The target is a four helix bundle protein from Bacteroides sp., and this may be just one domain of it: MMQNFEKLEVWQQARILVNDIYAITREFPEEERYGLTPQLRRAAISISSNIAEGAGRVSPKDQKHFFTMAFGSIYEVLSQIILSFDLGFINEDILQKIRTQIKTISGQLACLSSYIDKKINNSTPKP
The starting binder is a 63-residue minibinder: SEEEALKEKRIKYLTKVFREFGVSDDEIKFGLQGMSAETIAMNYDVAVKKLAGNPAFLKYAAQ

Co-folded model of the target and the binder:
């Protein structure tokens, strides 16, 4: 078990993203209160939740599963933030800020998943 | 082999997705090439499922 997901840089970046998504979506049109607003918030929270869950797992295969789920939530945030830009709910500066945060989180998750696969390979194959 | 060819095809797709995020080629190479075929397949399936219907990513889903 990773001792404390709060020590993971990737979780801290996901935490910042959640706060930014809430601030951004607070300004969305009222009509979106059952549309993009809750979907973006749910997807952003899911990134942080899946990272924390993966960090808490003992099995490397379980950790990998949750980090893959976090990637799924990253894809949802990117898709929905692009749509928010297309619909005029956010400007280009906001879009680029979120893309930069997603870039950082995605790179860090890919490295974690690769590291876990290397650990599995090292511990498994001795006949 | 078919398994190695499938992994390479999936990596090419995921590389395009990560480039759209703005991830550097060095980080993409380190992350994706370090993954097992199983992990690549899992990430590929999730990416396709979650990005279907987004115009920016439709070209990558089609091939």
């Amino acid at each position: 078990m990773m001792q404390n997901f709060e020590k993971l840089e990737v979780w801290q970046q996901a935490r910042i993203l959640v706060n930014d998504i809430y601030a951004i979506t607070r300004e969305f049109p009222e009509e979106e209160r059952y549309g993009l607003t809750p979907q973006l918030r749910r997807a952003a929270i899911s990134i942080s939740s899946n990272i924390a869950e993966g960090a808490g797992r003992v099995s490397p295969k379980d950790q990998k599963h949750f980090f893959t789920m976090a990637f799924g939530s990253i894809y949802e945030v990117l898709s929905q933030i692009i749509l928010s830009f297309d619909l005029g709910f956010i400007n280009e500066d906001i879009l680029q800020k979120i893309r930069t945060q997603i870039k950082t989180i995605s790179g860090q998750l890919a490295c974690l998943s690769s590291y876990i696969d290397k650990k599995i390979n090292n511990s498994t194959p001795k006949p | 082999s078919e398994e190695e060819a499938l992994k390479e095809k999936r990596i090419k797709y995921l590389t395009k997705v990560f480039r759209e995020f703005g991830v550097s080629d060095d980080e993409i190479k380190f992350g994706l090439q370090g993954m097992s075929a199983e992990t690549i397949a899992m990430n590929y399936d999730v990416a396709v499922k979650k990005l279907a219907g987004n115009p920016a990513f439709l070209k990558y889903a089609a091939q």

The site is a helical surface on the target. Phe71, Tyr75, Leu78 and Ile82 give it a greasy, partly aromatic strip. Lys64 and Thr68 sit at one end, Arg99, Ile102, Lys103 and Ser106 run alongside, and Cys111, Ser114 and Asp117 lie further along. The starting binder laid Phe18 and Phe21 (helix 1) on the strip, Met35 (a loop) on Ala110, and Thr39 and Lys50 (helix 3) near Lys64 and Glu76. The complexes and the outcomes below all come from computed models, not measurements, so read every binding effect as a prediction. Each trial changed the current lead, and its swaps were kept only if it beat that lead.

Trial 1 put glutamate in place of Gly22 and lysine in place of Met35, both in binder loops. What happened to predicted binding with this pair is that it went down, so the start remained the current lead. Gly22 had only grazed the target's Lys103, while Met35 had packed on Ala110. The model could not place the variant with confidence, so there were no new contacts to read. A likely factor is that a charged lysine suits that packed spot less well than methionine.

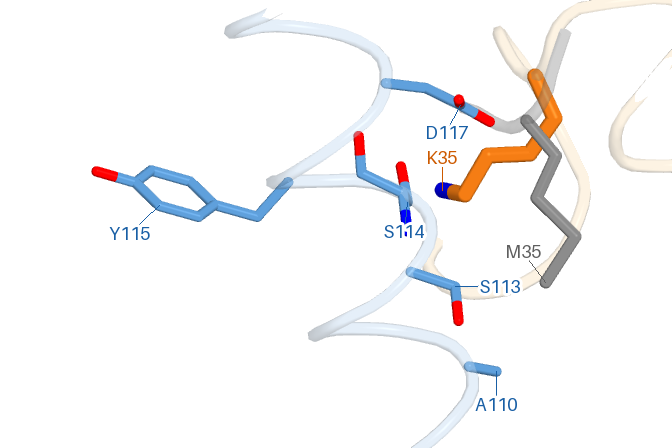
Close-up of lysine in place of Met35, laid onto the earlier design's pose, with the old side chain gray, the new one orange and target residues Ala110, Ser113, Ser114, Tyr115 and Asp117 blue. Dashes in these pictures mark polar contacts in a single prediction; only those that persist from model to model count as bonds in the text.

Trial 2 combined leucine in place of Met35, aspartate in place of Glu38 and valine in place of Thr39. Against the target, the trio made for a worse binder, by prediction, and was dropped. Glu38 had formed a salt bridge with Lys64, and Thr39 had hydrogen-bonded to Lys64 and Asp117. No reliable placement came back for the variant. Valine is about threonine's size but has no hydroxyl, so losing those hydrogen bonds may have contributed.

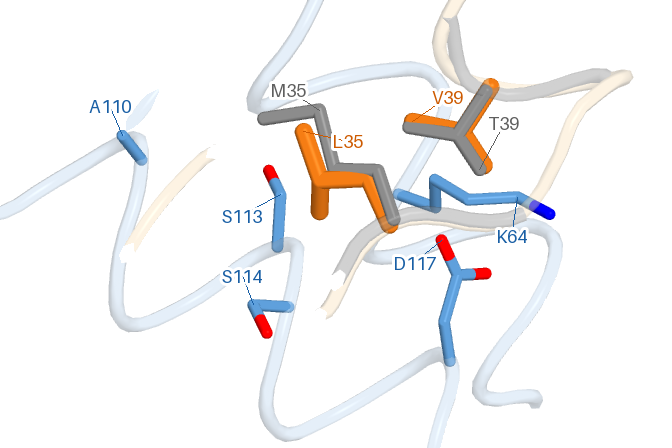
Close-up of leucine in place of Met35 and valine in place of Thr39, laid onto the earlier design's pose, with target residues Lys64, Ala110, Ser113, Ser114 and Asp117.

Trial 3 put lysine in place of Ala37 and histidine in place of Lys50, both on helix 3. The two swaps, when placed in the current lead, favorably shifted predicted binding, and both were carried forward. Position 37 had no steady target contact before or after. His50 still packed on Gly72, Tyr75 and Glu76 but gave up the salt bridge with Glu76. Elsewhere, Ala56 now packed on Ile82 and Leu83, and Glu20 lost its salt bridge with Arg99. These mixed contacts don't really explain the gain.

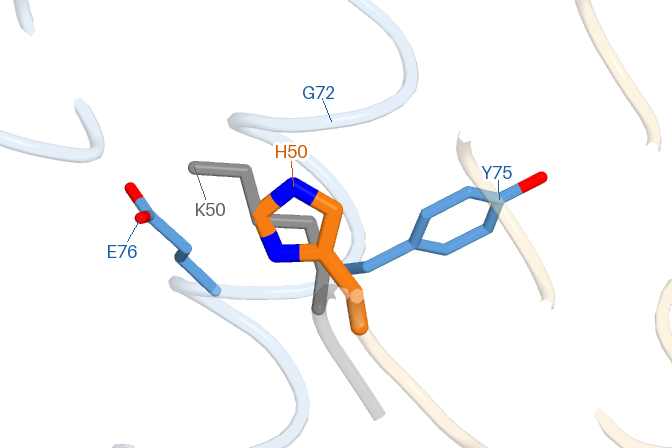
Close-up of histidine in place of Lys50, with target residues Gly72, Tyr75 and Glu76.

Trial 4 brought leucine in place of Phe21, threonine in place of Val23 and valine in place of Thr39. From what the model says, this likely diminished binding, and by a lot, so the current lead stood. Phe21 had packed on Tyr75 and Leu78, Val23 on Lys103, and Thr39 had its hydrogen bonds to Lys64 and Asp117. The variant's pose was too uncertain to interpret. Leucine is smaller than phenylalanine and not aromatic, which may have weakened the cover over Tyr75.

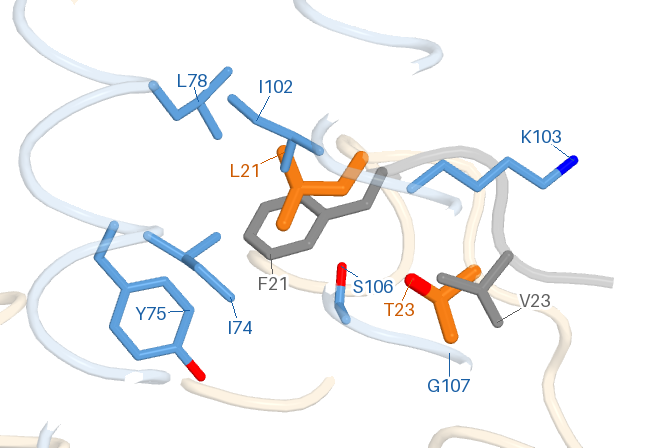
Close-up of leucine in place of Phe21 and threonine in place of Val23, with target residues Ile74, Tyr75, Leu78, Ile102, Lys103, Ser106 and Gly107.

Trial 5 paired histidine in place of Phe18 (helix 1) with proline in place of Ala56 (helix 4). Our calculations indicated that the pair strongly disfavored complex formation, and it was discarded. Phe18 had packed on Phe71, Ser106 and Ala110, and Ala56 on Ile82 and Leu83; neither contact could be traced in the variant. Histidine is more polar than phenylalanine and proline tends to disrupt helices, so either swap could have hurt.

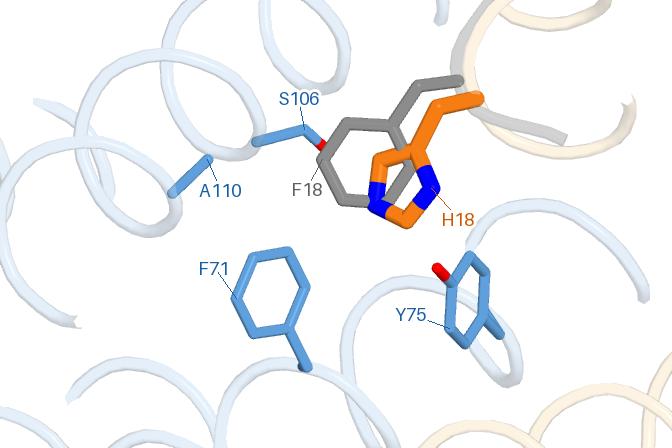
Close-up of histidine in place of Phe18, with target residues Phe71, Tyr75, Ser106 and Ala110.

Trial 6 tried proline in place of Ala56 again, now with histidine in place of Phe57, also on helix 4. Note on this pair: predicted binding went down sharply, and the current lead was unchanged. Phe57 had packed on Leu78, next to Ala56's contacts with Ile82 and Leu83. The model offered no dependable arrangement to replace them. A more polar ring against leucine and a proline in a helix are both plausible causes.

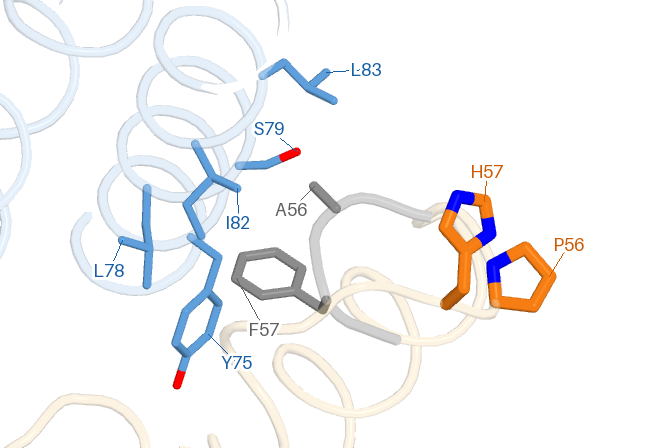
Close-up of proline in place of Ala56 and histidine in place of Phe57, laid onto the earlier design's pose, with target residues Tyr75, Leu78, Ser79, Ile82 and Leu83.

Trial 7 put tyrosine in place of Glu20 and histidine in place of Asn43. What happened to predicted binding is that it went down a long way, and neither swap was kept. Glu20 had hydrogen-bonded to Arg99 through its backbone, while Asn43 had hydrogen-bonded to Thr68 and packed on Phe71. The variant had no trustworthy pose. Histidine is bulkier than asparagine and may not have fitted the same pocket of contacts.

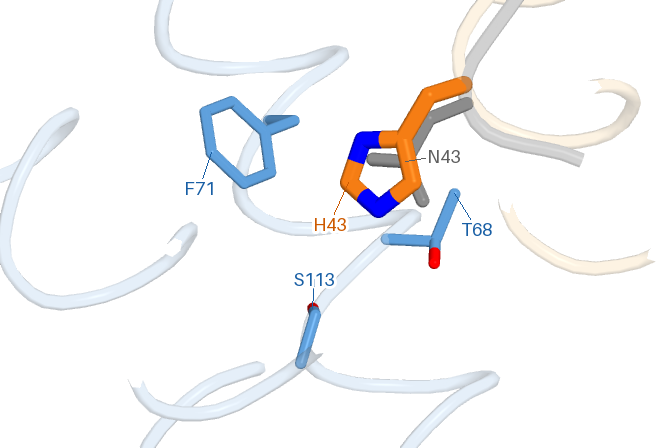
Close-up of histidine in place of Asn43, with target residues Thr68, Phe71 and Ser113.

Trial 8 placed aspartate at Thr39 and glutamine at His50. Against the target, these swaps made for a much worse binder in the model, and the current lead held. Thr39 had bonded to both Lys64 and Asp117, and His50 had packed on Gly72, Tyr75 and Glu76. Nothing firm could be seen of either new side chain. Aspartate could attract Lys64, but it would also bring a second negative charge near Asp117, a possible reason for the loss.

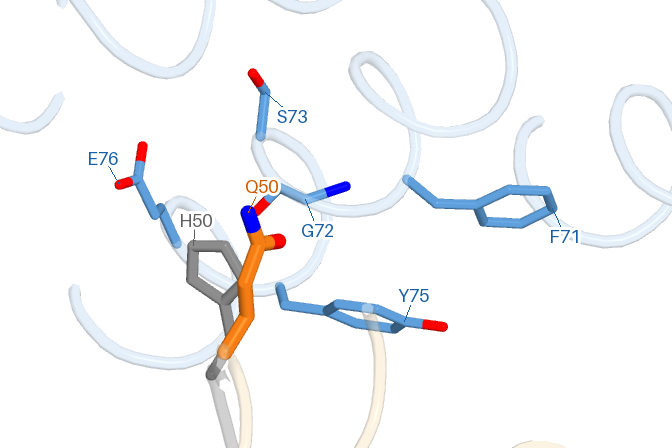
Close-up of glutamine in place of His50, laid onto the earlier design's pose, with target residues Phe71, Gly72, Ser73, Tyr75 and Glu76.

Trial 9 combined tyrosine in place of Leu14, glutamate in place of Phe30 and glutamine in place of Thr39. The set, when placed in the current lead, shifted predicted binding unfavorably and by a large margin, so it went no further. Leu14 had only brushed Tyr75, but Phe30 had packed on Cys111, with its backbone hydrogen-bonded to Ser114. The modelled complex was not dependable. Replacing a greasy ring with a charged side chain at position 30 probably didn't help.

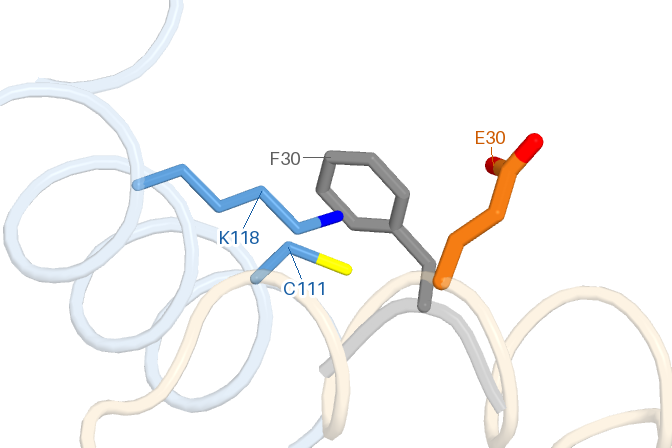
Close-up of glutamate in place of Phe30, laid onto the earlier design's pose, with target residues Cys111 and Lys118.

Trial 10 used phenylalanine in place of Glu20, lysine in place of Phe30 and threonine in place of Val46. From what the model says, this likely diminished binding, though less drastically than the previous set, and the current lead stayed. Phe30 had packed on Cys111, and Val46 on Thr68 and Tyr75. Those contacts could not be confirmed in the variant. Both position 30 and position 46 became more polar, which may have weakened the packing.

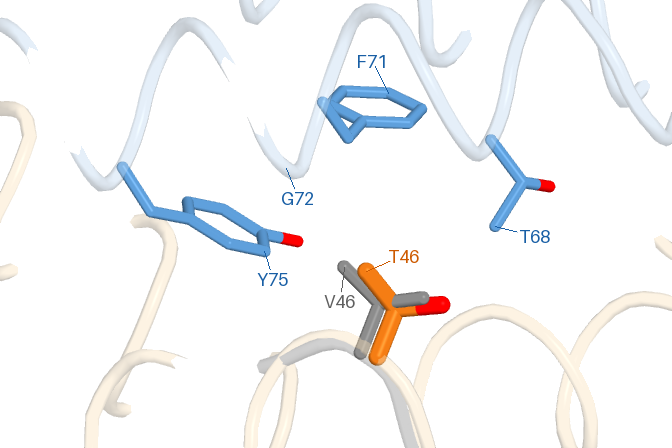
Close-up of threonine in place of Val46, with target residues Thr68, Phe71, Gly72 and Tyr75.

Trial 11 put leucine in place of Ala47 and glutamine in place of His50, both on helix 3. Our calculations indicated that this heavily disfavored complex formation, and it was set aside. Ala47 had packed on Tyr75, and His50 on Gly72, Tyr75 and Glu76. The model was unsure how the variant would sit. Leucine is larger than alanine and may have crowded Tyr75.

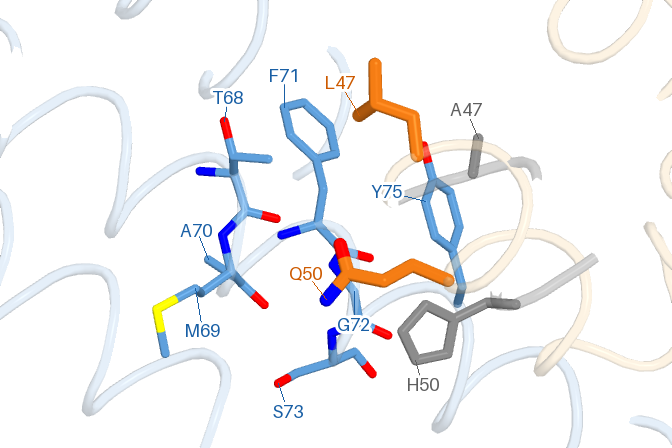
Close-up of leucine in place of Ala47 and glutamine in place of His50, laid onto the earlier design's pose, with target residues Thr68, Met69, Ala70, Phe71, Gly72, Ser73 and Tyr75.

Trial 12 introduced three larger aromatics: tryptophan in place of Phe18, and tyrosine in place of both Gly34 and Asn54. Note on this set: predicted binding went down by a wide margin, so the current lead was kept. Phe18 had packed on Phe71, Ser106 and Ala110, Gly34 had a backbone hydrogen bond to Ser114, and Asn54 had hydrogen-bonded to Ser79. None survived in a pose worth trusting. Extra bulk at three contact points is the likeliest common problem.

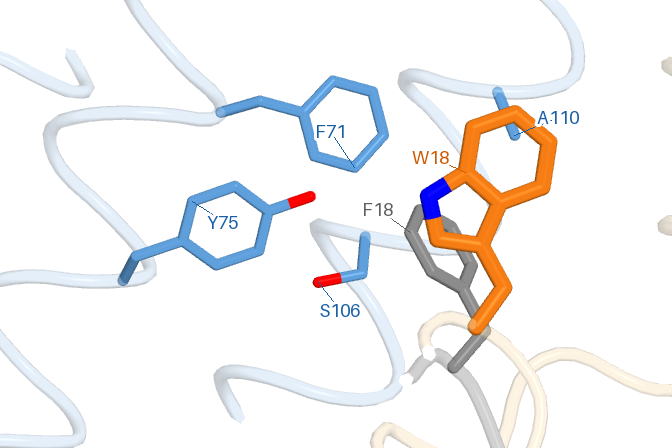
Close-up of tryptophan in place of Phe18, with target residues Phe71, Tyr75, Ser106 and Ala110.

Trial 13 placed lysine at Ser24, alanine at Val48 and lysine at His50. What happened to predicted binding is that it went down severely, and the current lead survived. Ser24 and Val48 had no steady target contact, while His50 had packed on Gly72, Tyr75 and Glu76. With no confident placement for the variant, the contacts don't show which swap was responsible.

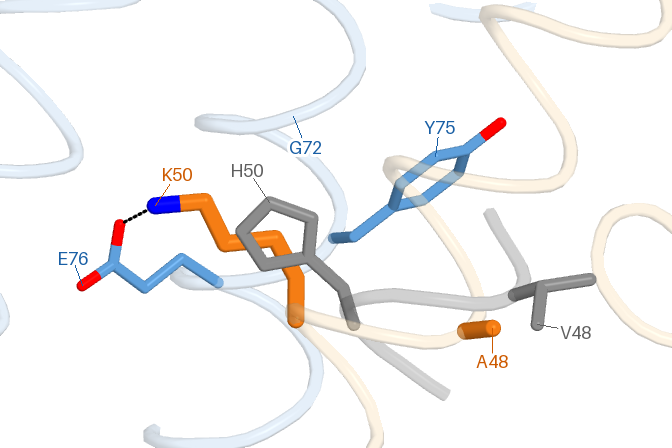
Close-up of lysine in place of His50 and alanine in place of Val48, with target residues Gly72, Tyr75 and Glu76.

Trial 14 put phenylalanine in place of Ser24, leucine in place of Glu27 and valine in place of Ile28, around the start of helix 2. Against the target, the trio made for a far better binder, by prediction, and all three swaps joined the current lead. Glu27 had merely skimmed Gly107, Gln108 and Cys111; Leu27 packed against them. Val28 gained packing on Ser106, and Phe24 lightly touched Lys103. There were costs, including Phe30's packing on Cys111. Swapping a charged side chain for a greasy one at position 27 plausibly helped, but the trio was never separated.

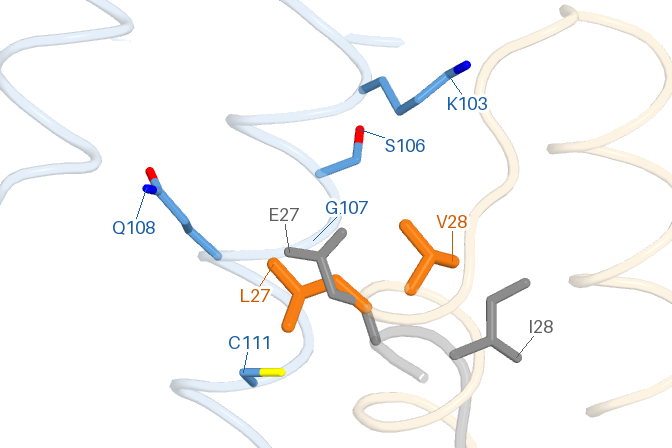
Close-up of leucine in place of Glu27 and valine in place of Ile28, with target residues Lys103, Ser106, Gly107, Gln108 and Cys111.

Trial 15 tested tryptophan in place of Phe24, glutamine in place of Met42 and asparagine in place of His50. The three, when placed in the current lead, shifted predicted binding unfavorably and by a large amount, so they were rejected. Phe24 had made only light contact with Lys103, but Met42 had packed on Lys64, His65 and Thr68, and His50 on Gly72, Tyr75 and Glu76. The variant's interface could not be resolved. Glutamine is more polar than methionine, which may have cost packing.

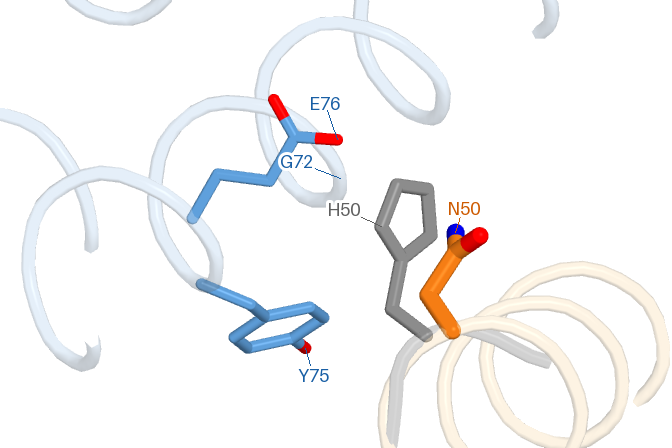
Close-up of asparagine in place of His50, laid onto the earlier design's pose, with target residues Gly72, Tyr75 and Glu76.

Trial 16 combined isoleucine in place of Phe21, alanine in place of Gly22 and leucine in place of Val46. From what the model says, this likely diminished binding greatly, and the current lead remained. Here the new contacts were visible. Ile21 kept Leu78 but lost Ile82 and the backbone hydrogen bond to Arg99. Ala22 changed little, and Leu46 actually added Gly72 and Tyr75 to Thr68. Since isoleucine is smaller than phenylalanine, the lost cover at position 21 may have outweighed that gain.

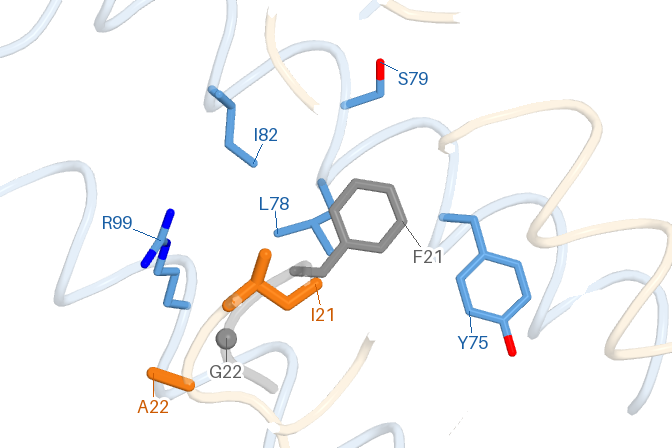
Close-up of isoleucine in place of Phe21 and alanine in place of Gly22, with target residues Tyr75, Leu78, Ser79, Ile82 and Arg99.

Trial 17 put alanine in place of Val17, phenylalanine in place of Glu20 and lysine in place of His50. Our calculations indicated that this set favored complex formation, and all three swaps were adopted. Ala17 lost Val17's packing on Tyr75, and position 20 had no steady target contact either way. Lys50 kept Gly72, Tyr75 and Glu76 and regained a salt bridge with Glu76. That pairing of opposite charges may have helped, though the swaps were not tested apart.

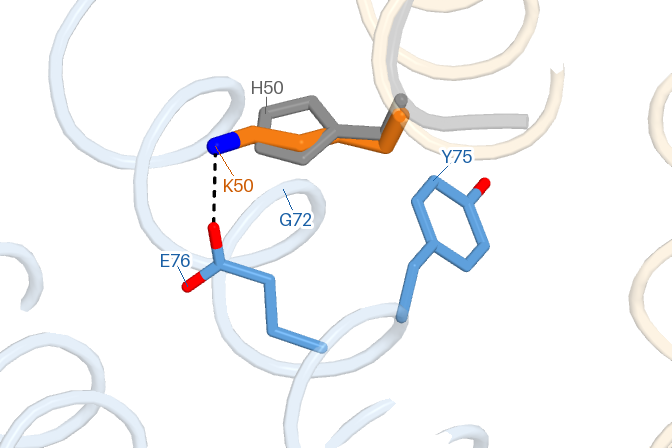
Close-up of lysine in place of His50, with target residues Gly72, Tyr75 and Glu76.

That last lead was the overall best, predicted to be far better than the start: SEEEALKEKRIKYLTKAFRFFGVFDDLVKFGLQGMSKETIAMNYDVAVKKLAGNPAFLKYAAQ

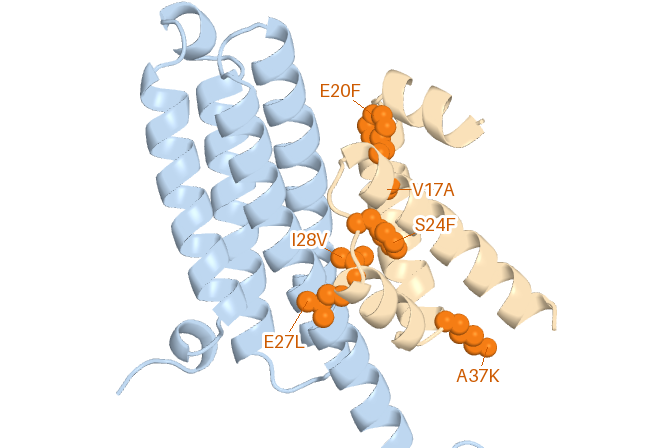
The whole final complex, with the target pale blue, the binder pale orange and the side chains that differ from the start shown as orange spheres.

So what does this target want from a binder? Every trial changed at least two residues, so these are leanings rather than isolated effects. The predictions favor phenylalanine at 18 and 21, covering Phe71, Tyr75, Leu78 and Ile82; smaller, more polar or bulkier replacements appeared only in losing sets. They also favor greasy side chains at 27 and 28, against Gly107, Cys111 and Ser106, and methionine at 35, by Ala110, Ser113 and Ser114.

Threonine at 39 looks worth keeping for its hydrogen bonds to Lys64 and Asp117: valine, aspartate and glutamine all came up in losing sets. Asn43 and Val46 near Thr68, and small Ala47 against Tyr75, are also safer left alone. Position 50 suits lysine, which can pair with Glu76. Histidine was in one winning set too, whereas glutamine and asparagine appeared only in losing ones. Lysine there also featured in one losing set, so it is no guarantee.

What to avoid, on these predictions, is charge at 30 or 35, proline at 56, and extra bulk at 34 or 47. Finally, contact lists have limits: the gain in trial 3 came without a clear explanation at the interface.